# Substitutions in a nanobody against a YlxR domain-containing protein

The target is a YlxR domain-containing protein: MRTCVGCRAKAAKTELLRVVAVEGAVVPDLRGRSPGRGAHLHVDPGCLALAEKRRAFPRALRVDGPLETTAVRALLESS

The starting nanobody, numbered sequentially along its chain: DVQLQASGGGSVQAGGSLRLSCVASQNIEDILLMGWYRQVPGSQRERVALISEALINYAGSVEGRFTISRDNAKNSIYLQMNNLKPEDSAVYYCRALKDSIYWGQGTQVTVSS

Predicted starting complex, target first:
């Protein structure tokens, strides 16, 4: 079980997108093998918006300053 | 480039089941994310289910009824659709994310009441 950093609900680890911090950005970890601290998020634009509003990614990923969320947003939006 | 071939659509009565298949032209271990989307005429494609090595995700409207799965040996993903409802009627598309986004041909699912 993991907690979504957006809505704070618990879900199975595989139901949540794992993300990591890379070079000032929040990057999806679709293989689950990226090293370092991860955070978990529902594949849902509402949960992304909540995480951004709460500034949850820097705190959860234990990095200084804001992180770009462009890669996560692109994955969540249909093309 | 990734080619995707979807199949398994058809007509069923409400409460019935169908199983969709999608075969990729490349080793799916090299594809980051695959999934199923659906579209009714006049609407945008909507996410149904996604699968990667680390992620299995469902739209809320299908959770508990649909199951996505992956078979690396057959370069395929599947969508088992149980307890089908008329609102599940749509063209279903397979999607792959690798170096870009690739779409398969649609397969029609029609659920009659």
């Amino acid at each position: 079980m993991r907690t979504c950093v957006g809505c704070r609900a618990k879900a199975a680890k595989t139901e949540l997108l794992r993300v990591v911090a890379v070079e000032g950005a929040v990057v999806p970890d679709l293989r689950g093998r990226s090293p370092g601290r991860g955070a978990h998020l529902h594949v849902d634009p509402g949960c992304l918006a909540l995480a951004e509003k709460r500034r949850a990614f820097p705190r959860a990923l234990r990095v200084d300053g804001p992180l770009e969320t462009t890669a996560v947003r692109a994955l969540l939006e249909s093309s | 480039d990734v080619q995707l071939q979807a199949s398994g659509g058809g007509s069923v009565q409400a409460g019935g089941s169908l199983r969709l298949s999608c075969v990729a032209s490349q080793n799916i271990e090299d594809i980051l994310l695959m999934g199923w989307y659906r579209q009714v005429p006049g609407s945008q494609r909507e996410r149904v289910a996604l699968i990667s090595e680390a992620l299995i995700n469902y739209a809320g409207s299908v959770e508990g009824r649909f199951t996505i799965s992956r078979d690396n040996a057959k370069n395929s993903i599947y969508l088992q659709m149980n307890n089908l409802k008329p609102e599940d009627s749509a063209v279903y598309y397979c999607r792959a994310l690798k170096d870009s986004i690739y779409w398969g041909q649609g397969t029609q699912v029609t659920v009659s009441s």

Every structure and binding outcome here comes from prediction, and none has been measured.

## Ala54Leu

Is the Ala54Leu variant worth synthesizing for tighter binding? No, it is predicted to bind far worse than the starting design.

In the binder's CDR2, Ala54 forms a backbone-to-backbone hydrogen bond with target Leu30 and rests against target Arg31. With leucine, no reliable bound arrangement emerges, perhaps because this close approach to the target's loop leaves little room.

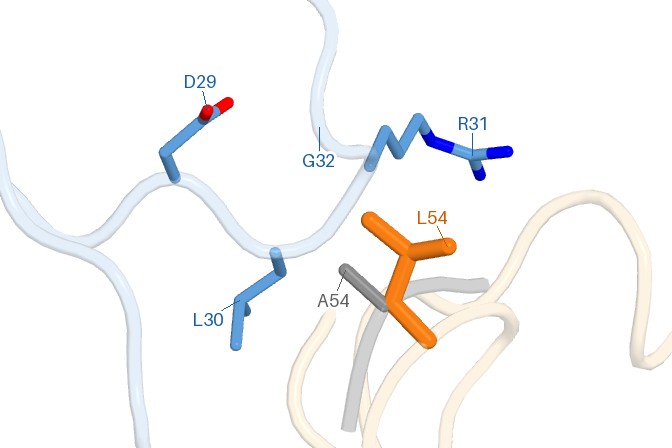
Ala54Leu beside target Asp29 to Gly32, with the old side chain gray, the new one orange and target residues blue. Each close-up shows one of several predicted models, with close polar atoms joined by dashes; the text follows the consensus of the predictions, so the two can differ.

## Ala54Tyr

What should we expect of Ala54Tyr relative to the running best, still the starting design? Binding is predicted to be severely impaired.

An aromatic ring replaces the methyl group beside target Leu30 and Arg31, and the binder cannot be placed with confidence. Crowding is again a plausible cause.

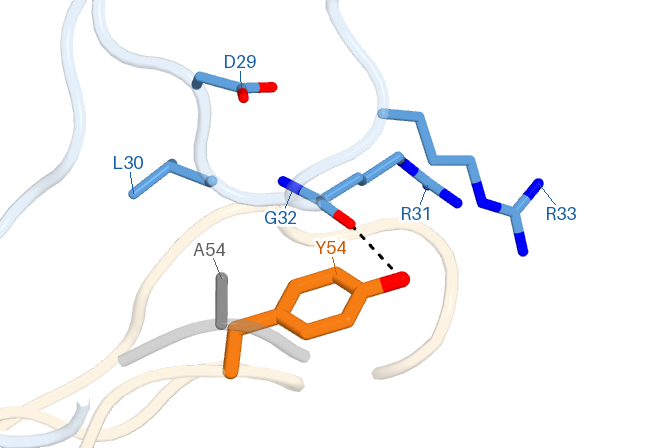
Ala54Tyr beside the target loop from Asp29 to Arg33.

## Leu55Tyr and Ile101Tyr

After Leu55Tyr and Ile101Tyr, does the nanobody bind more or less avidly? Far less avidly, the prediction suggests.

Leu55 in CDR2 makes hydrophobic contact with target Leu16 and Val43, while Ile101 in CDR3 only grazes target Ser79. The double variant has no dependable binding geometry, and we cannot divide the blame between its tyrosines.

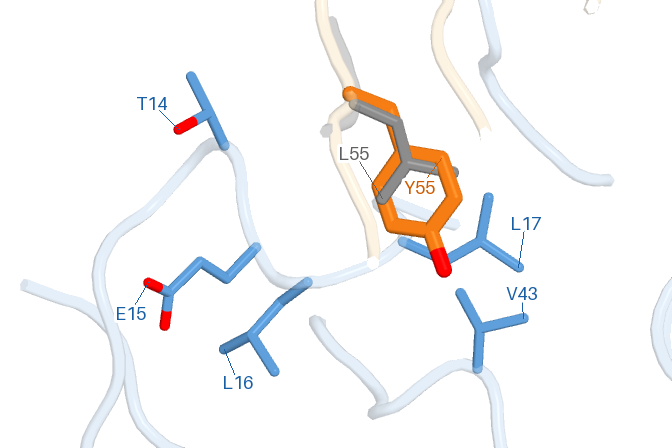
Leu55Tyr, overlaid on the earlier design's pose, near target Leu16, Leu17 and Val43.

## Glu53Arg

Does Glu53Arg improve binding? No, it makes predicted binding much worse.

Glu53 in CDR2 lies against target Arg31 and forms salt bridges with both it and Arg33. The variant has no convincing docked position, probably because it puts a positive charge opposite two others.

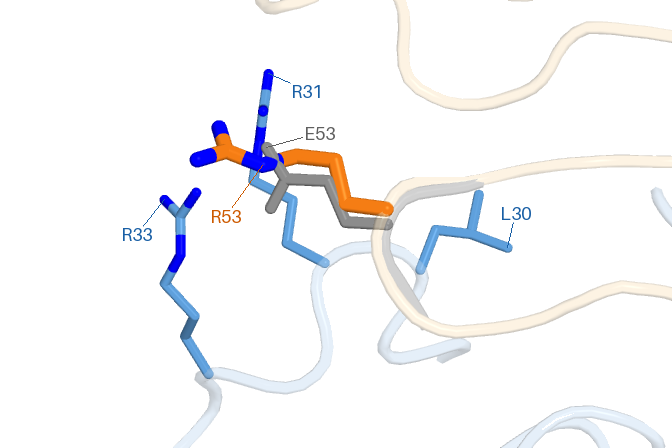
Glu53Arg, overlaid on the earlier design's pose, near target Leu30, Arg31 and Arg33.

## Leu55Asn

Would Leu55Asn be worth making for a tighter grip? No, its expected binding is far weaker.

Asparagine is near leucine in size, but its polar amide is a poor partner for target Leu16 and Val43. The complex becomes uncertain, suggesting that this patch needs hydrophobic contact.

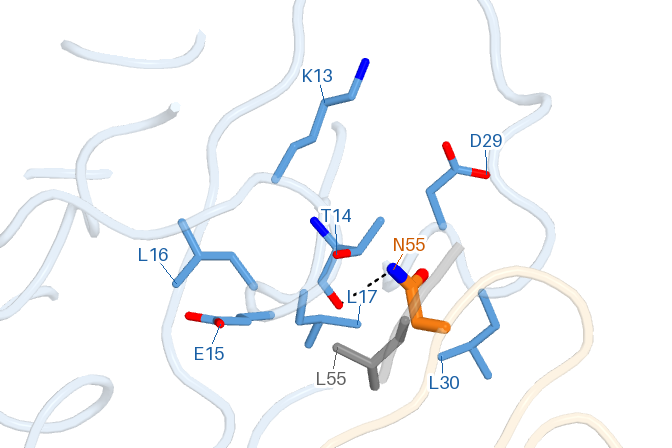
Leu55Asn with target Lys13 to Leu17, Asp29 and Leu30.

## Asp30Glu

How should Asp30Glu compare with the running best? Its predicted binding is comparable.

Binder Asp30, in CDR1, only brushes target Arg31, and the longer glutamate does the same. The extra reach gains nothing evident, so the starting design stays.

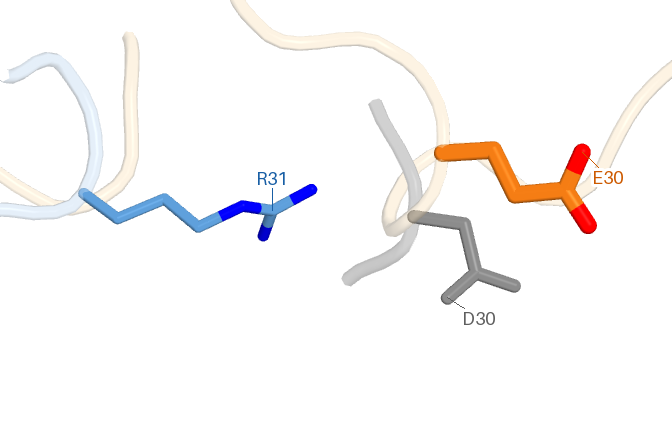
Asp30Glu near target Arg31.

## Ala54Ser

Does Ala54Ser make the binder more or less avid? Less avid, by prediction.

Serine adds just a hydroxyl beside target Leu30 and Arg31, yet the binder's placement becomes unreliable. The penalty is milder than with leucine or tyrosine, consistent with a tight space suited to a small, nonpolar group.

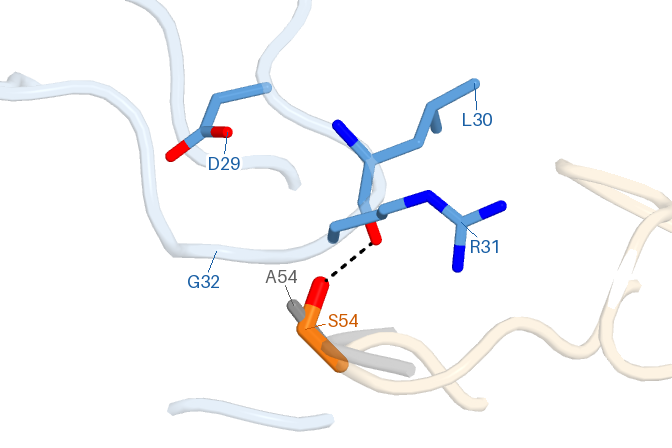
Ala54Ser beside target Asp29 to Gly32.

## Leu32Glu and Ile56Thr

Do Leu32Glu and Ile56Thr together improve binding? Yes, predicted binding improves, and both enter the running best.

In CDR1, Leu32 lies against target Arg31, whereas Glu32 lies against target Leu30 and brings negative charge toward an arginine-rich loop. In CDR2, Thr56 keeps isoleucine's backbone hydrogen bond with target Thr14. Elsewhere, binder Glu53 gains a backbone hydrogen bond with target Leu30, while binder Arg47 loses its bond to the backbone of target Val43. Charge complementarity may help, but neither substitution can be credited alone.

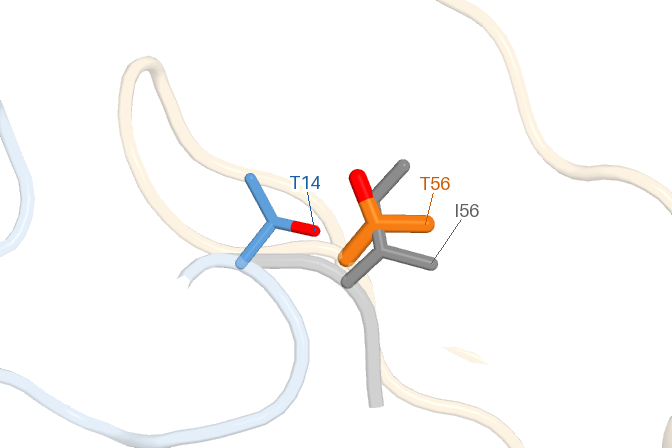
Ile56Thr beside target Thr14.

## Ser52Pro

Is Ser52Pro a variant to synthesize for stronger binding? No, it is computed to bind far worse.

Ser52 in CDR2 touches target Leu30 and hydrogen-bonds to its backbone. Proline has no hydrogen-bond donor and restricts the chain's shape, and either property could explain why no trustworthy complex emerges.

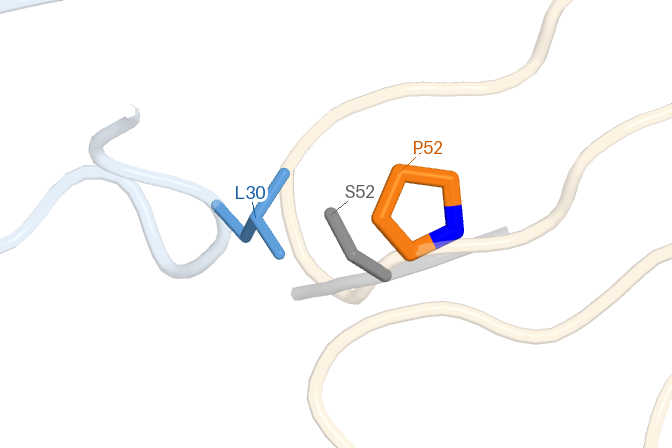
Ser52Pro beside target Leu30.

## Leu55Tyr

What is the outlook for Leu55Tyr alone against the running best? Binding is expected to be impaired.

Tyrosine retains leucine's contacts with target Leu16 and Val43 and also reaches Leu17. Touching more of the target need not mean fitting it better: the flat ring may suit this patch less well than leucine's branched tip.

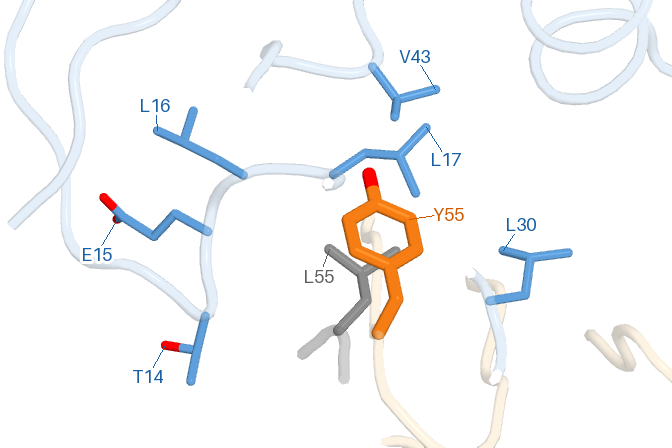
Leu55Tyr among target Thr14 to Leu17, Leu30 and Val43.

## Ile101Asn

After Ile101Asn, is binding more or less avid? More avid, the prediction indicates, and the substitution is carried forward.

Neither residue at this CDR3 position keeps a consistent contact with the target, so direct interactions do not explain the gain. In the binder's framework, Arg47 recovers its hydrogen bond to the backbone of target Val43, and Trp103 settles against target Ser78. The benefit may be indirect.

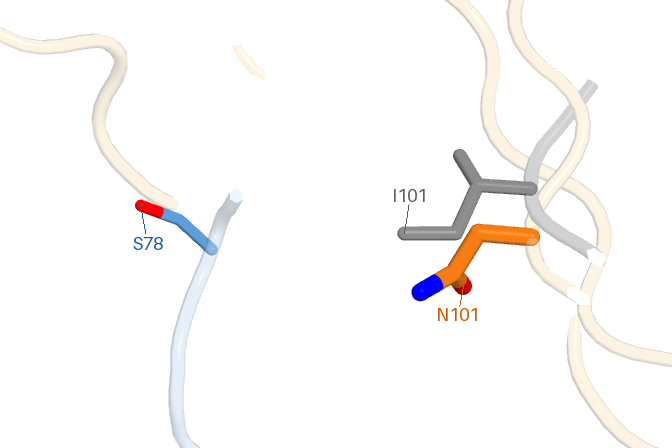
Ile101Asn with target Ser78.

## Leu33Met

Does Leu33Met strengthen binding? No, it is roughly neutral in the prediction, and leucine stays.

Leu33 in CDR1 spans target Leu30 and Leu75, while methionine contacts only Leu30. Binder Glu32 also loses its packing against target Leu30, as does binder Trp103 against target Ser78. The contacts do not explain why these losses cost so little.

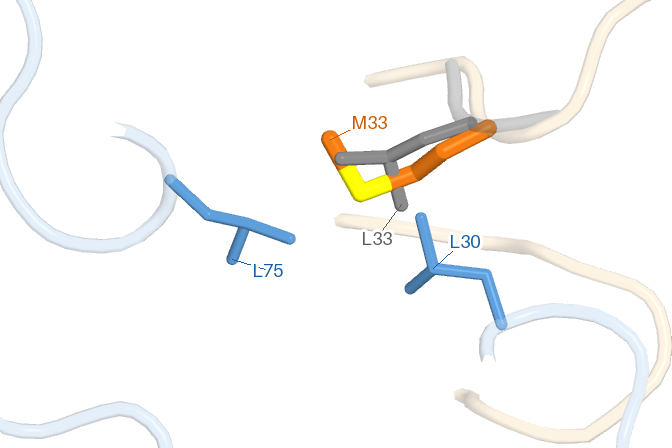
Leu33Met with target Leu30 and Leu75.

## Leu55Val

Does Leu55Val merit synthesis if we want tighter binding? No, modelled binding is far worse.

In the running best, Leu55 nestles against target Glu15, Leu16 and Val43. Valine meets only target Leu17, and binder Glu32 loses contact with target Leu30. Hydrophobicity alone seems insufficient without leucine's reach and shape.

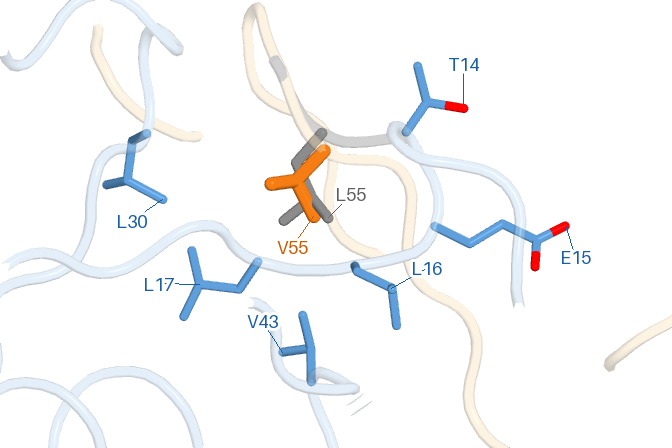
Leu55Val among target Thr14 to Leu17, Leu30 and Val43.

## Glu29Asp and Glu53Tyr

How should Glu29Asp with Glu53Tyr fare against the running best? Predicted binding is greatly impaired.

Glu29 in CDR1 hydrogen-bonds to target Arg31 through its own backbone, which aspartate could in principle also do. Tyrosine, however, cannot replace Glu53's salt bridges to target Arg31 and Arg33. That makes it the likelier culprit, although the substitutions come together and leave no reliable complex to inspect.

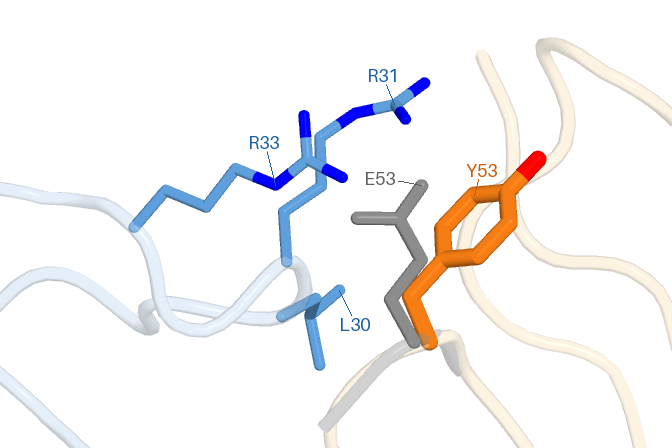
Glu53Tyr near target Leu30, Arg31 and Arg33.

## Thr56Gln

With Thr56Gln, does the nanobody hold the target more or less avidly? More avidly, as computed, and this becomes the running best.

The backbone hydrogen bond with target Thr14 persists, while binder Ala54 stops touching target Arg31. A longer polar side chain may suit the local surroundings, but no new contact at position 56 accounts for the gain.

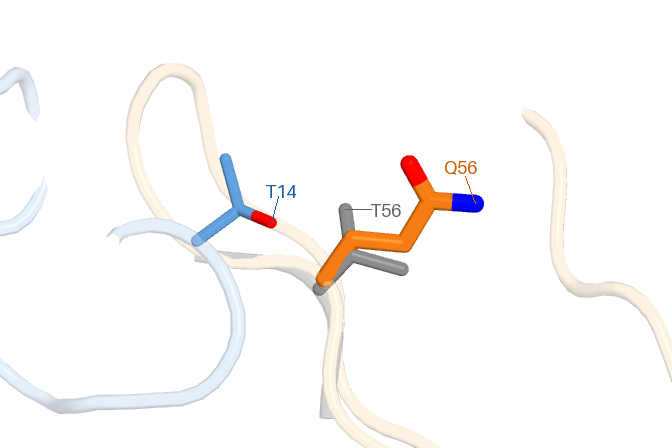
Thr56Gln beside target Thr14.

## Ala54Lys

Does Ala54Lys improve binding? No, expected binding falls sharply.

Lysine presses against target Arg31 and Gly32 but loses alanine's backbone hydrogen bond with target Leu30. Its bulk probably separates the backbones, and its positive charge is poorly matched to the nearby arginines.

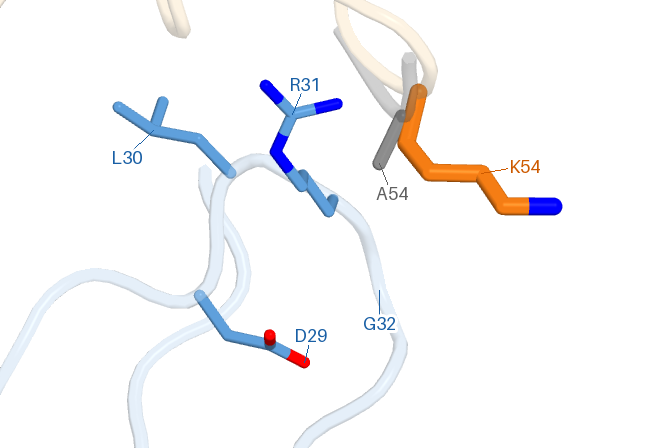
Ala54Lys beside target Asp29 to Gly32.

## Asn57Ile

Is Asn57Ile worth making for higher affinity? No, its predicted binding is much poorer.

Asn57 in CDR2 touches target Val43 and hydrogen-bonds to the backbone of target Glu15. Isoleucine touches both residues, but its side chain cannot form that bond. Added hydrophobic contact apparently fails to replace a well-placed amide.

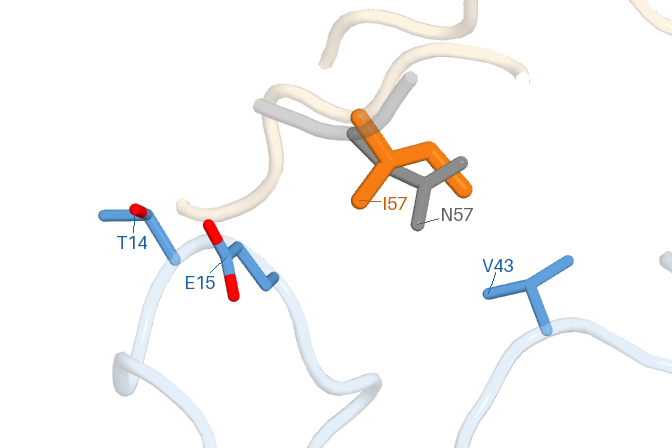
Asn57Ile with target Thr14, Glu15 and Val43.

## Glu53Asn and Leu97Tyr

Where should Glu53Asn with Leu97Tyr stand relative to the running best? Far below it in predicted binding.

Asn53 still touches target Arg31 but loses the salt bridges and the backbone bond with target Leu30. In CDR3, Leu97 contacts target Leu75, whereas Tyr97 contacts Leu30. Binder Glu32 also loses the salt bridge it makes with target Arg31 in the running best. Weaker charge pairing is a plausible cause, though the tyrosine may contribute.

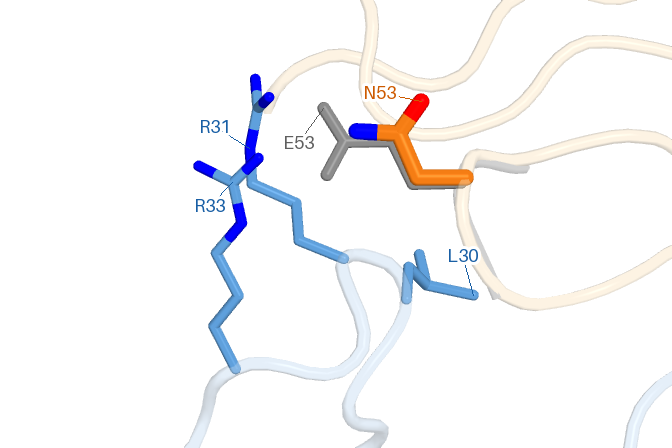
Glu53Asn near target Leu30, Arg31 and Arg33.

## Glu32Ser and Leu97Ala

After Glu32Ser and Leu97Ala, is the binder more or less avid? Much less avid, according to the prediction.

Ser32 stays against target Leu30 but gives up the salt bridge to Arg31. Ala97 loses leucine's contact with target Leu75, and binder Arg95 loses its hydrogen bond to that residue's backbone. Losses at either site, or both, could be responsible.

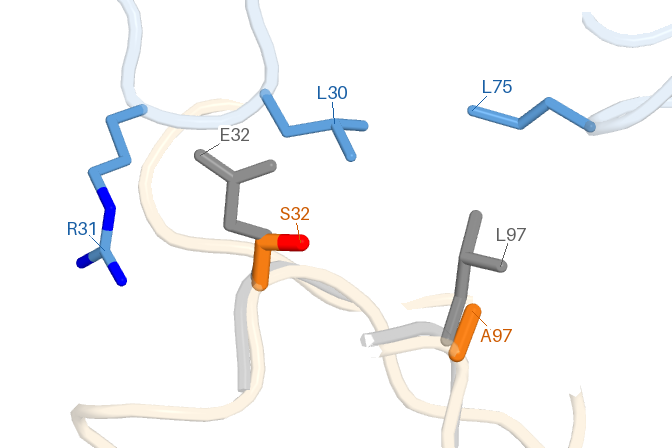
Glu32Ser and Leu97Ala with target Leu30, Arg31 and Leu75.

## What this target wants from a binder

The overall best design carries Leu32Glu, Ile56Gln and Ile101Asn. Its interface is confidently modelled, and it is predicted to bind far better than the starting nanobody.

Its sequence is: DVQLQASGGGSVQAGGSLRLSCVASQNIEDIELMGWYRQVPGSQRERVALISEALQNYAGSVEGRFTISRDNAKNSIYLQMNNLKPEDSAVYYCRALKDSNYWGQGTQVTVSS

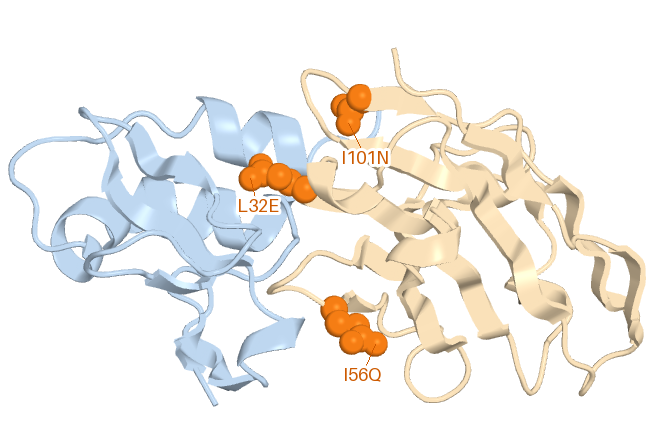
The final complex, with the target pale blue, the binder pale orange and the side chains of Glu32, Gln56 and Asn101 as orange spheres.

The predictions favor a closely fitted CDR2. Facing the target's Leu30 to Arg33 loop, the binder does best with a hydrogen-bonding serine at 52, a negatively charged glutamate at 53 and a small alanine at 54. Leucine at 55 fits target Leu16 and Val43, while asparagine at 57 bonds to the backbone of target Glu15.

Around that core, they favor polar amides at binder positions 56 and 101, for reasons the contacts leave open. Binder Glu32 beside target Arg31 and binder Leu97 against target Leu75 also look useful, although neither is tested alone.

The changes to avoid, by these predictions, are proline at 52, loss or reversal of the charge at 53, side chains larger than alanine at 54, polar, shorter or aromatic replacements at 55, and loss of the hydrogen bond at 57.